The target is an HMA domain-containing protein from Actinomycetes.

Target sequence: MTTTVNVAGMTCGHCVSSVKEELAEVPGVTAVDVDLHSGGVSPVTIESSRELAPAEITEAVAEAGYSVA

Starting antibody Fv, numbered sequentially along each chain: VH: EVQLVESGGGLVQPGGSLRLSCSASGFIFSIRRMHWVRQVPGKGLVWISFTTLISNNIAYADSVRGRFIISRDNAKNTLYLEMNNLRGEDTAVYYCARTFQRVFDWGQGTLVTVSS VL: DIQLTQSPDSLAVSLGERATINCKSSQSLASSDYEFQRLNWYQQRPGQPPRLLIHWGDIRASGVPDRFSGSGFGTDFTLTITSLQAEDVAIYYCQQSLTRPSTFGQGTKLEIK

Computed backbone of the complex, before any changes:
Amino acid sequence: MTTTVNVAGMTCGHCVSSVKEELAEVPGVTAVDVDLHSGGVSPVTIESSRELAPAEITEAVAEAGYSVA
Amino acid sequence: EVQLVESGGGLVQPGGSLRLSCSASGFIFSIRRMHWVRQVPGKGLVWISFTTLISNNIAYADSVRGRFIISRDNAKNTLYLEMNNLRGEDTAVYYCARTFQRVFDWGQGTLVTVSS
Amino acid sequence: DIQLTQSPDSLAVSLGERATINCKSSQSLASSDYEFQRLNWYQQRPGQPPRLLIHWGDIRASGVPDRFSGSGFGTDFTLTITSLQAEDVAIYYCQQSLTRPSTFGQGTKLEIK
């Protein structure tokens, strides 16, 4: 399954690594791709073996220090 | 500013039960992963438990699994720890904590003493 | 679980001198892109909760004086305090943030000689 969310606040490689690592810890996530648009809204594509609750994605992004737009 | 205020600590006999509460302010509680960490007086910090925002991922340290229950009430910005079948080794200061970028922000702690 | 071992367990250092505290991890704490280390340092003064000093191996937290520095890579990490001051009397903990559950070193007690 594939879910795309827009993430605000990312500016650098630390940001990308942090978001990927937090999302990868969500049960069922198998891959994460970040299309970094520094200073704007960056699309994040999440592949998973199960349907993800929007709240799970929001929590992981917030734990990394950013927000879902 | 993050504020976490623990309450509910006290003196309890072995085998007894106690419920800790943690009142949170200064951040959006309902979207944050929450933790309990304890510290035996004069000893180091030991992580106890966490829960995710909708409680769909909960974990416990082996030393408390089956005896302690973490829960949260997002409407009240409150985290709980129900502690059952308490033992002498559970005597500690219990800290409520949230994480941000995997760094802990700590409350002031509440002391639990398990003694005859 | 990732185990963290600090050394020494305690040390006494004269005012104005340098203190060095080591933390060794049972596994590499490098991030997936090897850009930073998932190792934090906390200071706990007597009667207080822990306070963040160093994030991601070597990044000082806001408001932390320059005399505190972190270094290290992989499994070996060091907290260095130069120009030791009386207010630095505390227990220092390393914490790994790479995997759940997050774990802590056993602590290093720093005293004034």
């Amino acid at each position: 399954m594939t879910t795309t969310v827009n993430v605000a606040g990312m500016t650098c490689g630390h940001c990308v690594s942090s978001v990927k690592e937090e999302l990868a810890e969500v049960p069922g996530v198998t891959a994460v791709d970040v299309d970094l648009h520094s200073g704007g809204v960056s699309p994040v594509t999440i592949e998973s073996s199960r349907e993800l609750a929007p709240a799970e994605i929001t929590e992981a992004v917030a734990e990394a220090g950013y927000s879902v737009a | 500013e993050v504020q976490l205020v623990e309450s509910g600590g006290g003196l309890v006999q072995p085998g007894g039960s106690l419920r800790l509460s943690c009142s949170a302010s200064g951040f959006i509680f309902s979207i944050r992963r929450m933790h309990w960490v304890r510290q035996v007086p004069g000893k180091g910090l030991v992580w106890i438990s966490f829960t995710t925002l909708i409680s769909n991922n909960i974990a416990y340290a082996d030393s408390v699994r089956g005896r302690f229950i973490i829960s949260r009430d997002n409407a009240k910005n409150t985290l709980y720890l129900e502690m059952n079948n308490l033992r002498g080794e559970d005597t500690a200061v219990y800290y409520c904590a949230r994480t941000f970028q995997r760094v802990f922000d700590w409350g002031q702690g509440t002391l639990v003493t398990v003694s005859s | 679980d990732i185990q963290l071992t600090q050394s020494p367990d305690s040390l006494a250092v004269s005012l104005g001198e340098r203190a060095t505290i080591n933390c060794k991890s049972s596994q590499s704490l490098a991030s997936s892109d090897y850009e930073f280390q998932r190792l934090n340092w906390y200071q706990q003064r007597p009667g207080q909760p822990p306070r963040l000093l160093i994030h991601w191996g070597d990044i000082r937290a806001s408001g932390v004086p320059d005399r505190f520095s972190g270094s290290g890579f992989g499994t070996d990490f060091t907290l260095t305090i130069t120009s030791l001051q009386a207010e630095d009397v505390a227990i220092y903990y390393c914490q790994q943030s790479l995997t759940r559950p997050s774990t802590f070193g056993q602590g290093t007690k720093l005293e004034i000689k």

All structures and binding outcomes here were predicted, and none were measured.

The first candidate combined VH Arg102→Asn with VL Asp33→Tyr. In CDR-H3, Arg102 had formed salt bridges with target Glu22 and Glu25, while Asp33 in CDR-L1 had hydrogen-bonded to target Ser17. The variant's predicted affinity was lower than that of the starting design, which remained the running best. No reliable pose emerged, but neutral asparagine could not have reproduced the charge pairing.

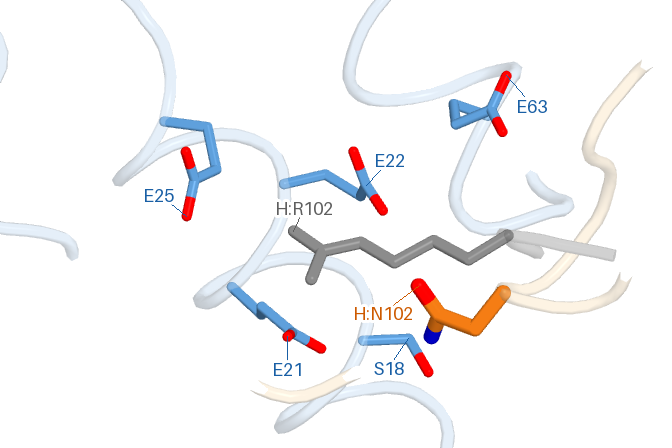
VH Arg102→Asn near target Glu22 and Glu25, with the old side chain gray, the new one orange and target residues blue. Here and below, any dashes link polar atoms that lie close in one sampled model; the discussion ignores those that don't recur across predictions.

Next came VH Leu53→Ser and VH Thr99→Ser. Leu53 in CDR-H2 had rested against target Ala55 and Glu59, bonding to the latter through its backbone, and Thr99 had hydrogen-bonded to target Glu63. By the model's reckoning, this was a far stronger binder, and it became the running best. Both bonds survived, and Ser53 added a side-chain hydrogen bond to Glu59. VH Ile31, Arg33 and Ile54 gained packing against target Thr58, Glu59 and Ala55, respectively. Smaller side chains may have let the loops settle closer to this helix.

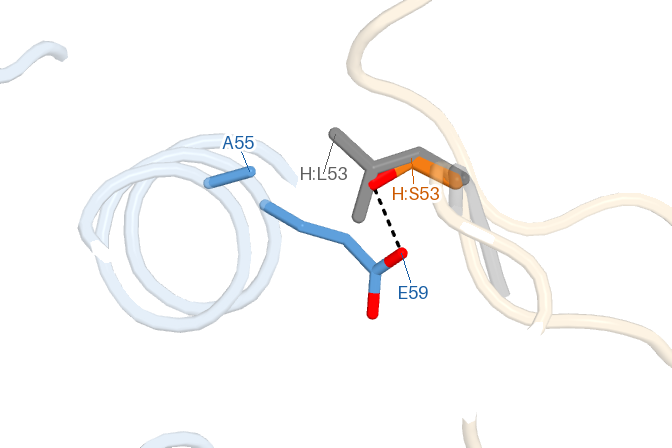
VH Leu53→Ser beside target Ala55 and Glu59.

VH Thr52→Val was paired with VL Asp33→Thr. Thr52 had packed against target Glu59, and Asp33 had bonded to target Ser17. The computed effect on binding was a large reduction. Val52 only grazed Glu59, and Thr33 lay against target Lys20. The pose shifted, creating new contacts with target Glu21 but breaking the salt bridge from VH Arg33 to target Glu22. The original polar residues may have helped hold the antibody in register.

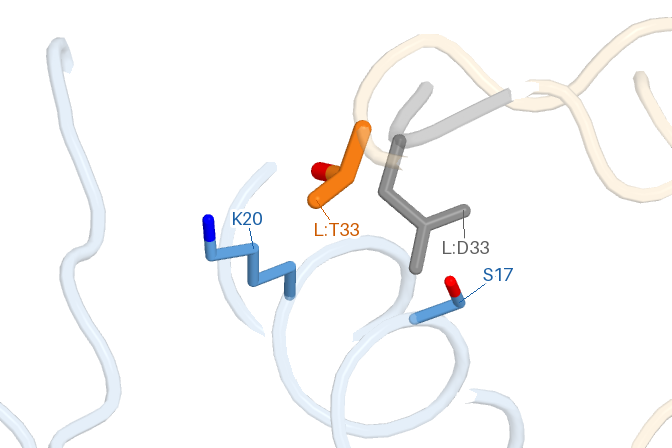
VL Asp33→Thr near target Ser17 and Lys20, with the old binder laid onto the new pose.

Another candidate carried VH Arg102→Ala and VL Arg38→Trp. Arg102 had bridged to target Glu22 and Glu25 and made a backbone hydrogen bond to target Glu63, while Arg38 had paired with target Glu21. Predicted binding was severely impaired. The model could not place the variant with confidence, plausibly because two positive charges facing a row of glutamates had gone.

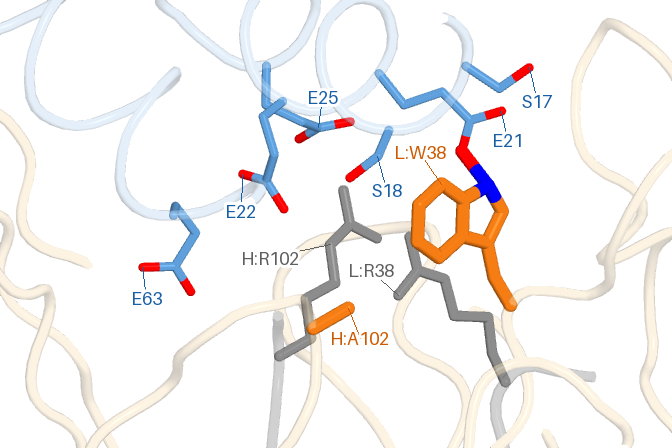
VH Arg102→Ala and VL Arg38→Trp near target Glu21, Glu22 and Glu25.

VH Arg102→Phe was then combined with VL Ser31→Tyr, Ser32→Asn and Asp33→Gly. Arg102 had held target Glu22 and Glu25. In CDR-L1, Ser31 had brushed target Glu21, Ser32 had hydrogen-bonded to it, and Asp33 had bonded to target Ser17. These substitutions sharply lowered the modelled affinity. No dependable pose resulted. An aromatic ring offers bulk without charge, though the rewritten VL loop could also have been responsible.

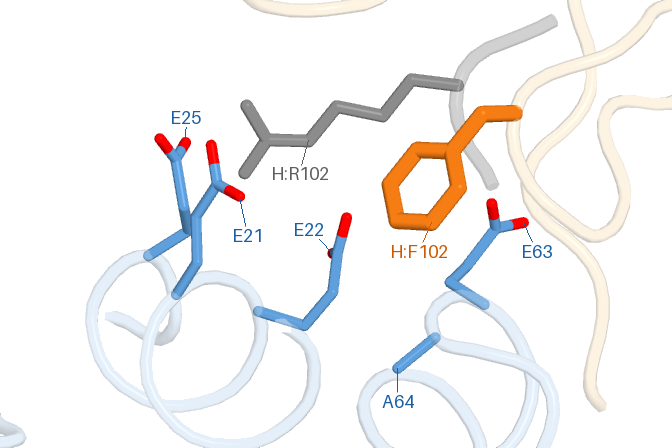
VH Arg102→Phe near target Glu22, Glu25 and Glu63.

In CDR-H2, VH Ser53→Asp accompanied VH Asn57→Gly. Ser53 had made two hydrogen bonds to target Glu59, whereas Asn57 had scarcely reached target Pro27. Predicted affinity was far lower than that of the running best. The pose was uncertain, but aspartate would have put a negative charge beside Glu59, and glycine may have loosened the loop.

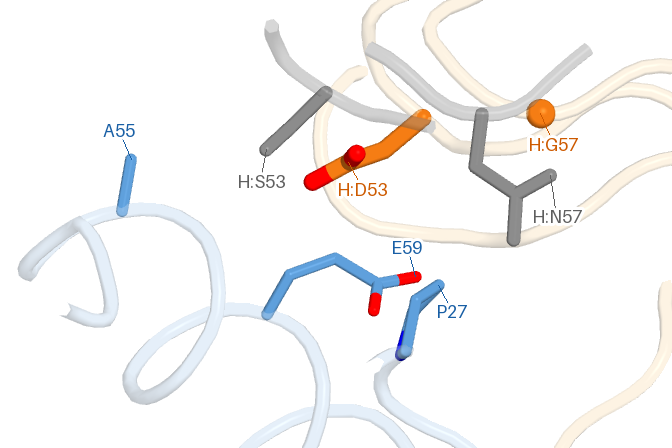
VH Ser53→Asp and VH Asn57→Gly near target Pro27, Ala55 and Glu59.

The next pair was VH Ile54→Leu and VH Arg102→Asp. Ile54 had packed against target Ala55, and Arg102 had paired with target Glu22 and Glu25. The model judged this a much weaker binder and found no convincing pose. Reversing a charge beside two glutamates seemed a likelier cause than exchanging similar hydrophobic residues, although the two were not separated.

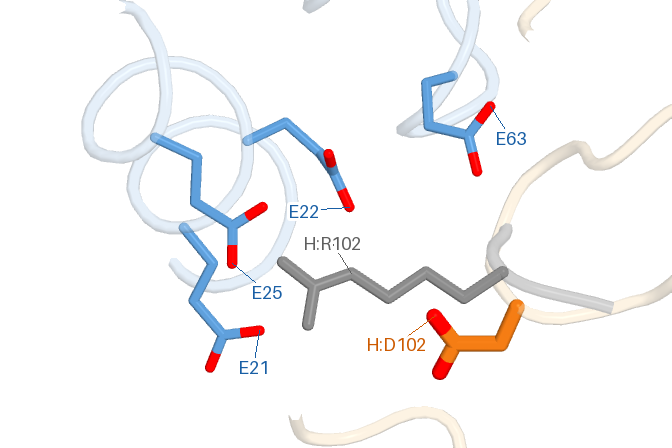
VH Arg102→Asp near target Glu22 and Glu25, with the variant laid onto the earlier design's pose.

VH Arg32→His and VH Phe100→Val replaced residues that had lain against target Ala62 and Gly65, respectively. The predicted effect on binding was an improvement, making this the running best. His32 still packed on Ala62, Val100 only skimmed target Ala62, Glu63 and Gly65, and VL Trp56 gained contact with target Ser18. The contacts did not clearly explain the gain, though less bulk at the end of the helix may have eased the fit.

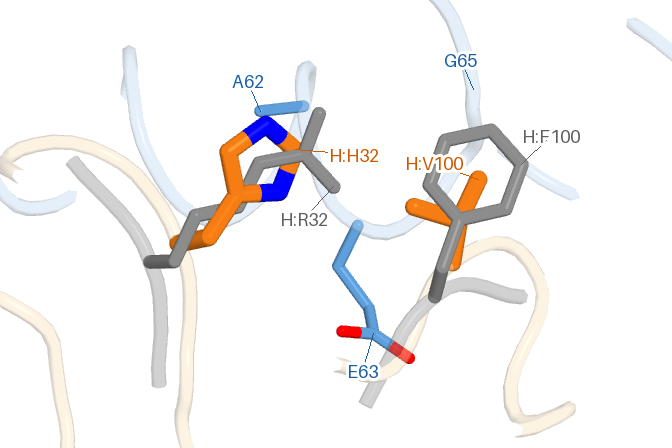
VH Phe100→Val and VH Arg32→His around target Ala62, Glu63 and Gly65.

VH Ser53→Gly and VH Ser99→Lys altered the serines that had hydrogen-bonded to target Glu59 and Glu63. Modelled binding was greatly impaired. Gly53 kept only its backbone bond, and Lys99 hardly reached Glu63. Some contacts appeared elsewhere, but VH Ile54 left target Ala55 and VL Asp33 left target Ser17. Positive charge near a glutamate was apparently no replacement for well-placed hydroxyls.

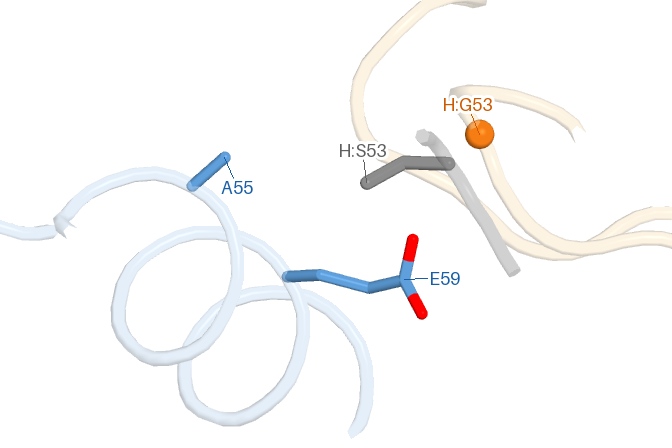
VH Ser53→Gly beside target Ala55 and Glu59.

The following candidate introduced VH Asn56→Lys and VH Val100→Glu. Asn56 had hydrogen-bonded to target Glu56, and Val100 had lightly touched target Ala62, Glu63 and Gly65. Together, the substitutions lowered predicted affinity. Lys56 formed a salt bridge with Glu56 but also approached the positive target Arg50. Glu100 packed against Gly65, while neighbouring VH Gln101 lost its packing on target Ala64. Repulsion from Arg50, or an added acid near an acidic surface, may have outweighed the new bridge.

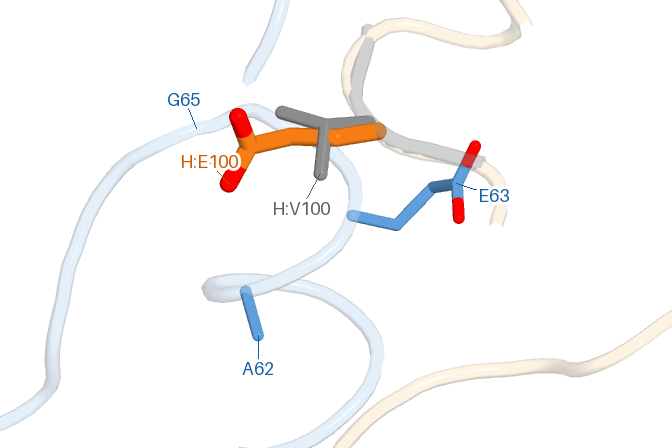
VH Val100→Glu near target Ala62, Glu63 and Gly65.

VH Arg33→Phe came with VH Ser53→Thr. Arg33 in CDR-H1 had bridged target Glu22 and Glu59 and packed against Glu59 and Glu63, while Ser53 had bonded to Glu59. The variant's computed affinity was far below that of the running best. Thr53 retained the serine's contacts, whereas Phe33 kept the packing without the salt bridges. VL Arg100 picked up target Glu22 and Glu63, but other VL contacts disappeared. This pointed to the lost arginine as the likelier cause.

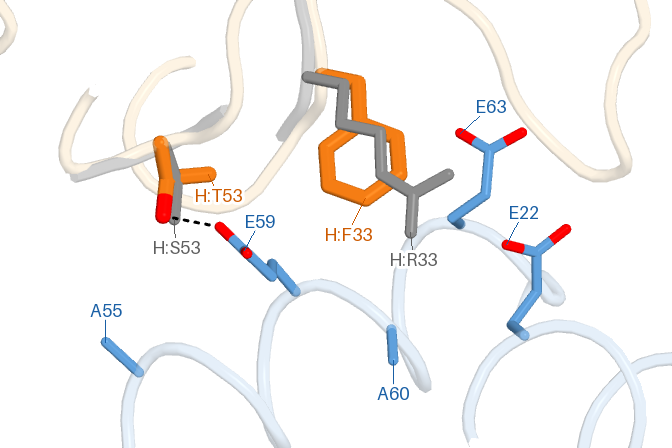
VH Arg33→Phe and VH Ser53→Thr near target Glu22, Glu59 and Glu63.

VH Gln101→Arg was combined with VL Ser32→Arg, Glu35→Ile and Phe36→Ile. Gln101 had made a backbone-to-backbone bond with target Glu63 and had bonded to and packed on target Ala64. Ser32 had grazed target Glu21, and Glu35 and Phe36 had rested on target His14. By the model's estimate, this was a stronger binder, and it became the running best.

Arg101 kept the backbone bond and packed on target Gly65, while Arg32 still made little contact. Ile35 bonded to His14 through its backbone and packed on target His14 and Ser17, and Ile36 covered target Ser17 and Ser18. Neither arginine formed a salt bridge, so a closer CDR-L1 fit or a more positive overall charge may have helped.

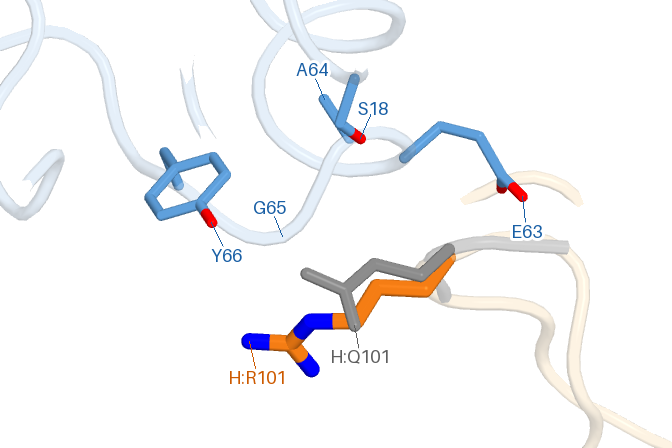
VH Gln101→Arg near target Glu63, Ala64 and Gly65.

Next were VH Ser99→Asp and VL Ile35→Leu. Ser99 had bonded to target Glu63, and Ile35 had bonded to target His14 while packing on it and Ser17. The expected effect on binding was a large reduction. Asp99 sat near the like-charged Glu63, Leu35 retained only the His14 packing, and VH Arg33 lost its bridge to target Glu22. Both repulsion and altered side-chain branching could have contributed.

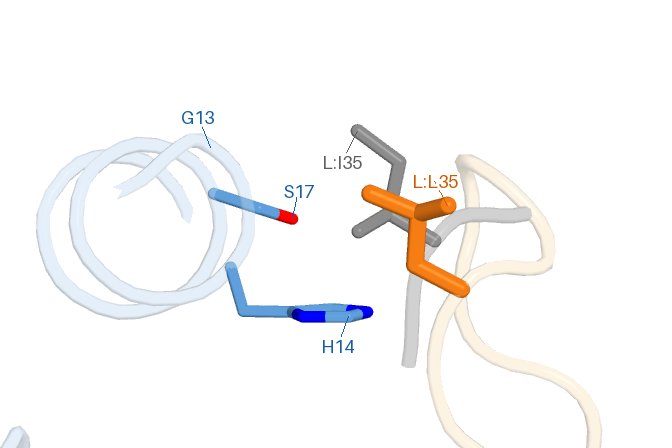
VL Ile35→Leu beside target Gly13, His14 and Ser17.

One candidate joined VH Ser53→Gly, Ser99→Thr and Arg102→Gln with VL Asp33→Asn. The serines had bonded to target Glu59 and Glu63, Arg102 had bridged to target Glu22 and Glu25, and Asp33 had bonded to target Ser17. Binding was predicted to be heavily impaired, and no trustworthy pose was found. Although three substitutions looked conservative, the set removed two charges and a hydroxyl from established contacts, and the losses may have accumulated.

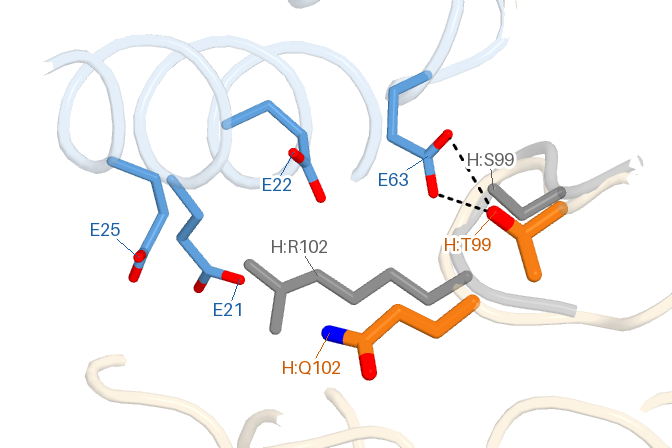
VH Arg102→Gln and VH Ser99→Thr near target Glu22, Glu25 and Glu63.

VH His32→Phe and VH Ile54→Ala changed residues that had packed on target Ala62 and Ala55, respectively. The pair left modelled affinity about the same, and the running best was retained. Phe32 still covered Ala62, while Ala54 lost Ala55 and only brushed target Glu59. Both positions seemed tolerant, unless opposing effects cancelled.

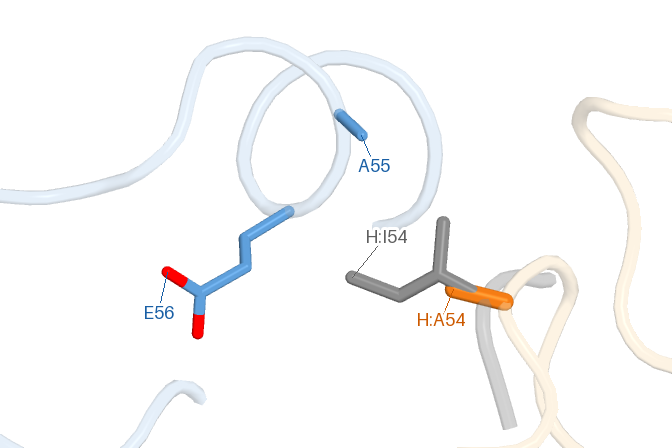
VH Ile54→Ala near target Ala55 and Glu56.

VH Asn56→Gly was tried with VH Arg102→Tyr. Asn56 by then had only slight contact with target Glu56, while Arg102 still paired with target Glu22 and Glu25. Predicted affinity was much lower than that of the running best. With no reliable pose the cause was uncertain, but tyrosine's hydroxyl was probably a poor replacement for a charge shared between two carboxylates.

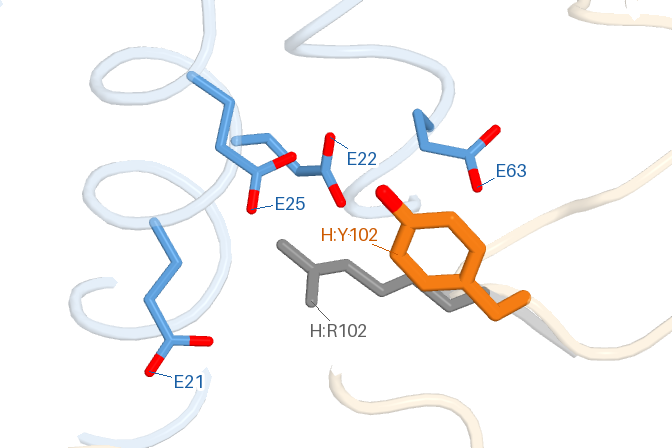
VH Arg102→Tyr near target Glu22, Glu25 and Glu63.

VH Arg102→Ser and VL Arg38→Ala replaced the arginine bridging target Glu22 and Glu25 and the one bridging target Glu21 and Glu22. The model rated this a far weaker binder. Ser102 only grazed target Glu22 and Glu63, and Ala38 made no consistent contact. VL Asp33 now lay near the like-charged Glu21, and VL Ile35 lost its bond to target His14. The short, neutral replacements apparently left the acidic patch without partners.

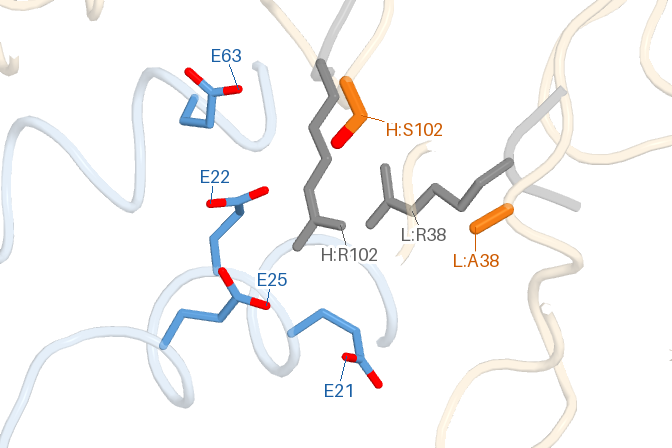
VH Arg102→Ser and VL Arg38→Ala near target Glu21, Glu22 and Glu25.

The best design overall carried VH Arg32→His, Leu53→Ser, Thr99→Ser, Phe100→Val and Gln101→Arg, together with VL Ser32→Arg, Glu35→Ile and Phe36→Ile. It was predicted to bind far better than the start, with a confidently modelled interface.

Final sequence: VH: EVQLVESGGGLVQPGGSLRLSCSASGFIFSIHRMHWVRQVPGKGLVWISFTTSISNNIAYADSVRGRFIISRDNAKNTLYLEMNNLRGEDTAVYYCARSVRRVFDWGQGTLVTVSS VL: DIQLTQSPDSLAVSLGERATINCKSSQSLASRDYIIQRLNWYQQRPGQPPRLLIHWGDIRASGVPDRFSGSGFGTDFTLTITSLQAEDVAIYYCQQSLTRPSTFGQGTKLEIK

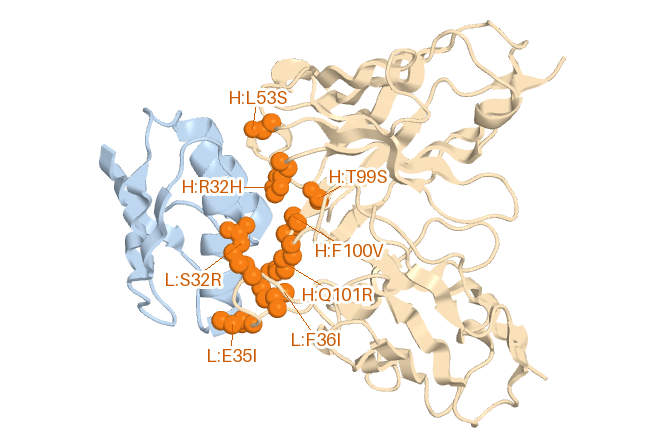
The whole final complex, with the target pale blue, the binder pale orange and side chains that differ from the start shown as orange spheres.

The predictions favored a binder that met the glutamates on this target's two helices with arginines: VH Arg102 for Glu22 and Glu25, VH Arg33 for Glu22 and Glu59, and VL Arg38 for Glu21 and Glu22. VL Arg100 also paired with Glu25, but was never varied. Every candidate that replaced one of the first three fared worse, although each carried other substitutions too.

Close to target Glu59 and Glu63, the model favored small hydroxyl side chains, with serine at VH 53 and 99 and threonine at VH 52. Around target His14, Ser17 and Ser18, it favored hydrophobic packing from VL Ile35, Ile36 and Trp56, alongside the hydrogen bond from VL Asp33. VH 32 and 54 appeared more forgiving.

The predictions argued against trading the bridging arginines for neutral, aromatic or acidic residues, and against adding acids at VH 53, 99 or 100. They did not support adding positive charge indiscriminately either, since the candidates with lysine at VH 56 or 99 both lost predicted affinity. Charge seemed most useful where it could reach a glutamate without displacing a hydrogen bond or approaching a like charge.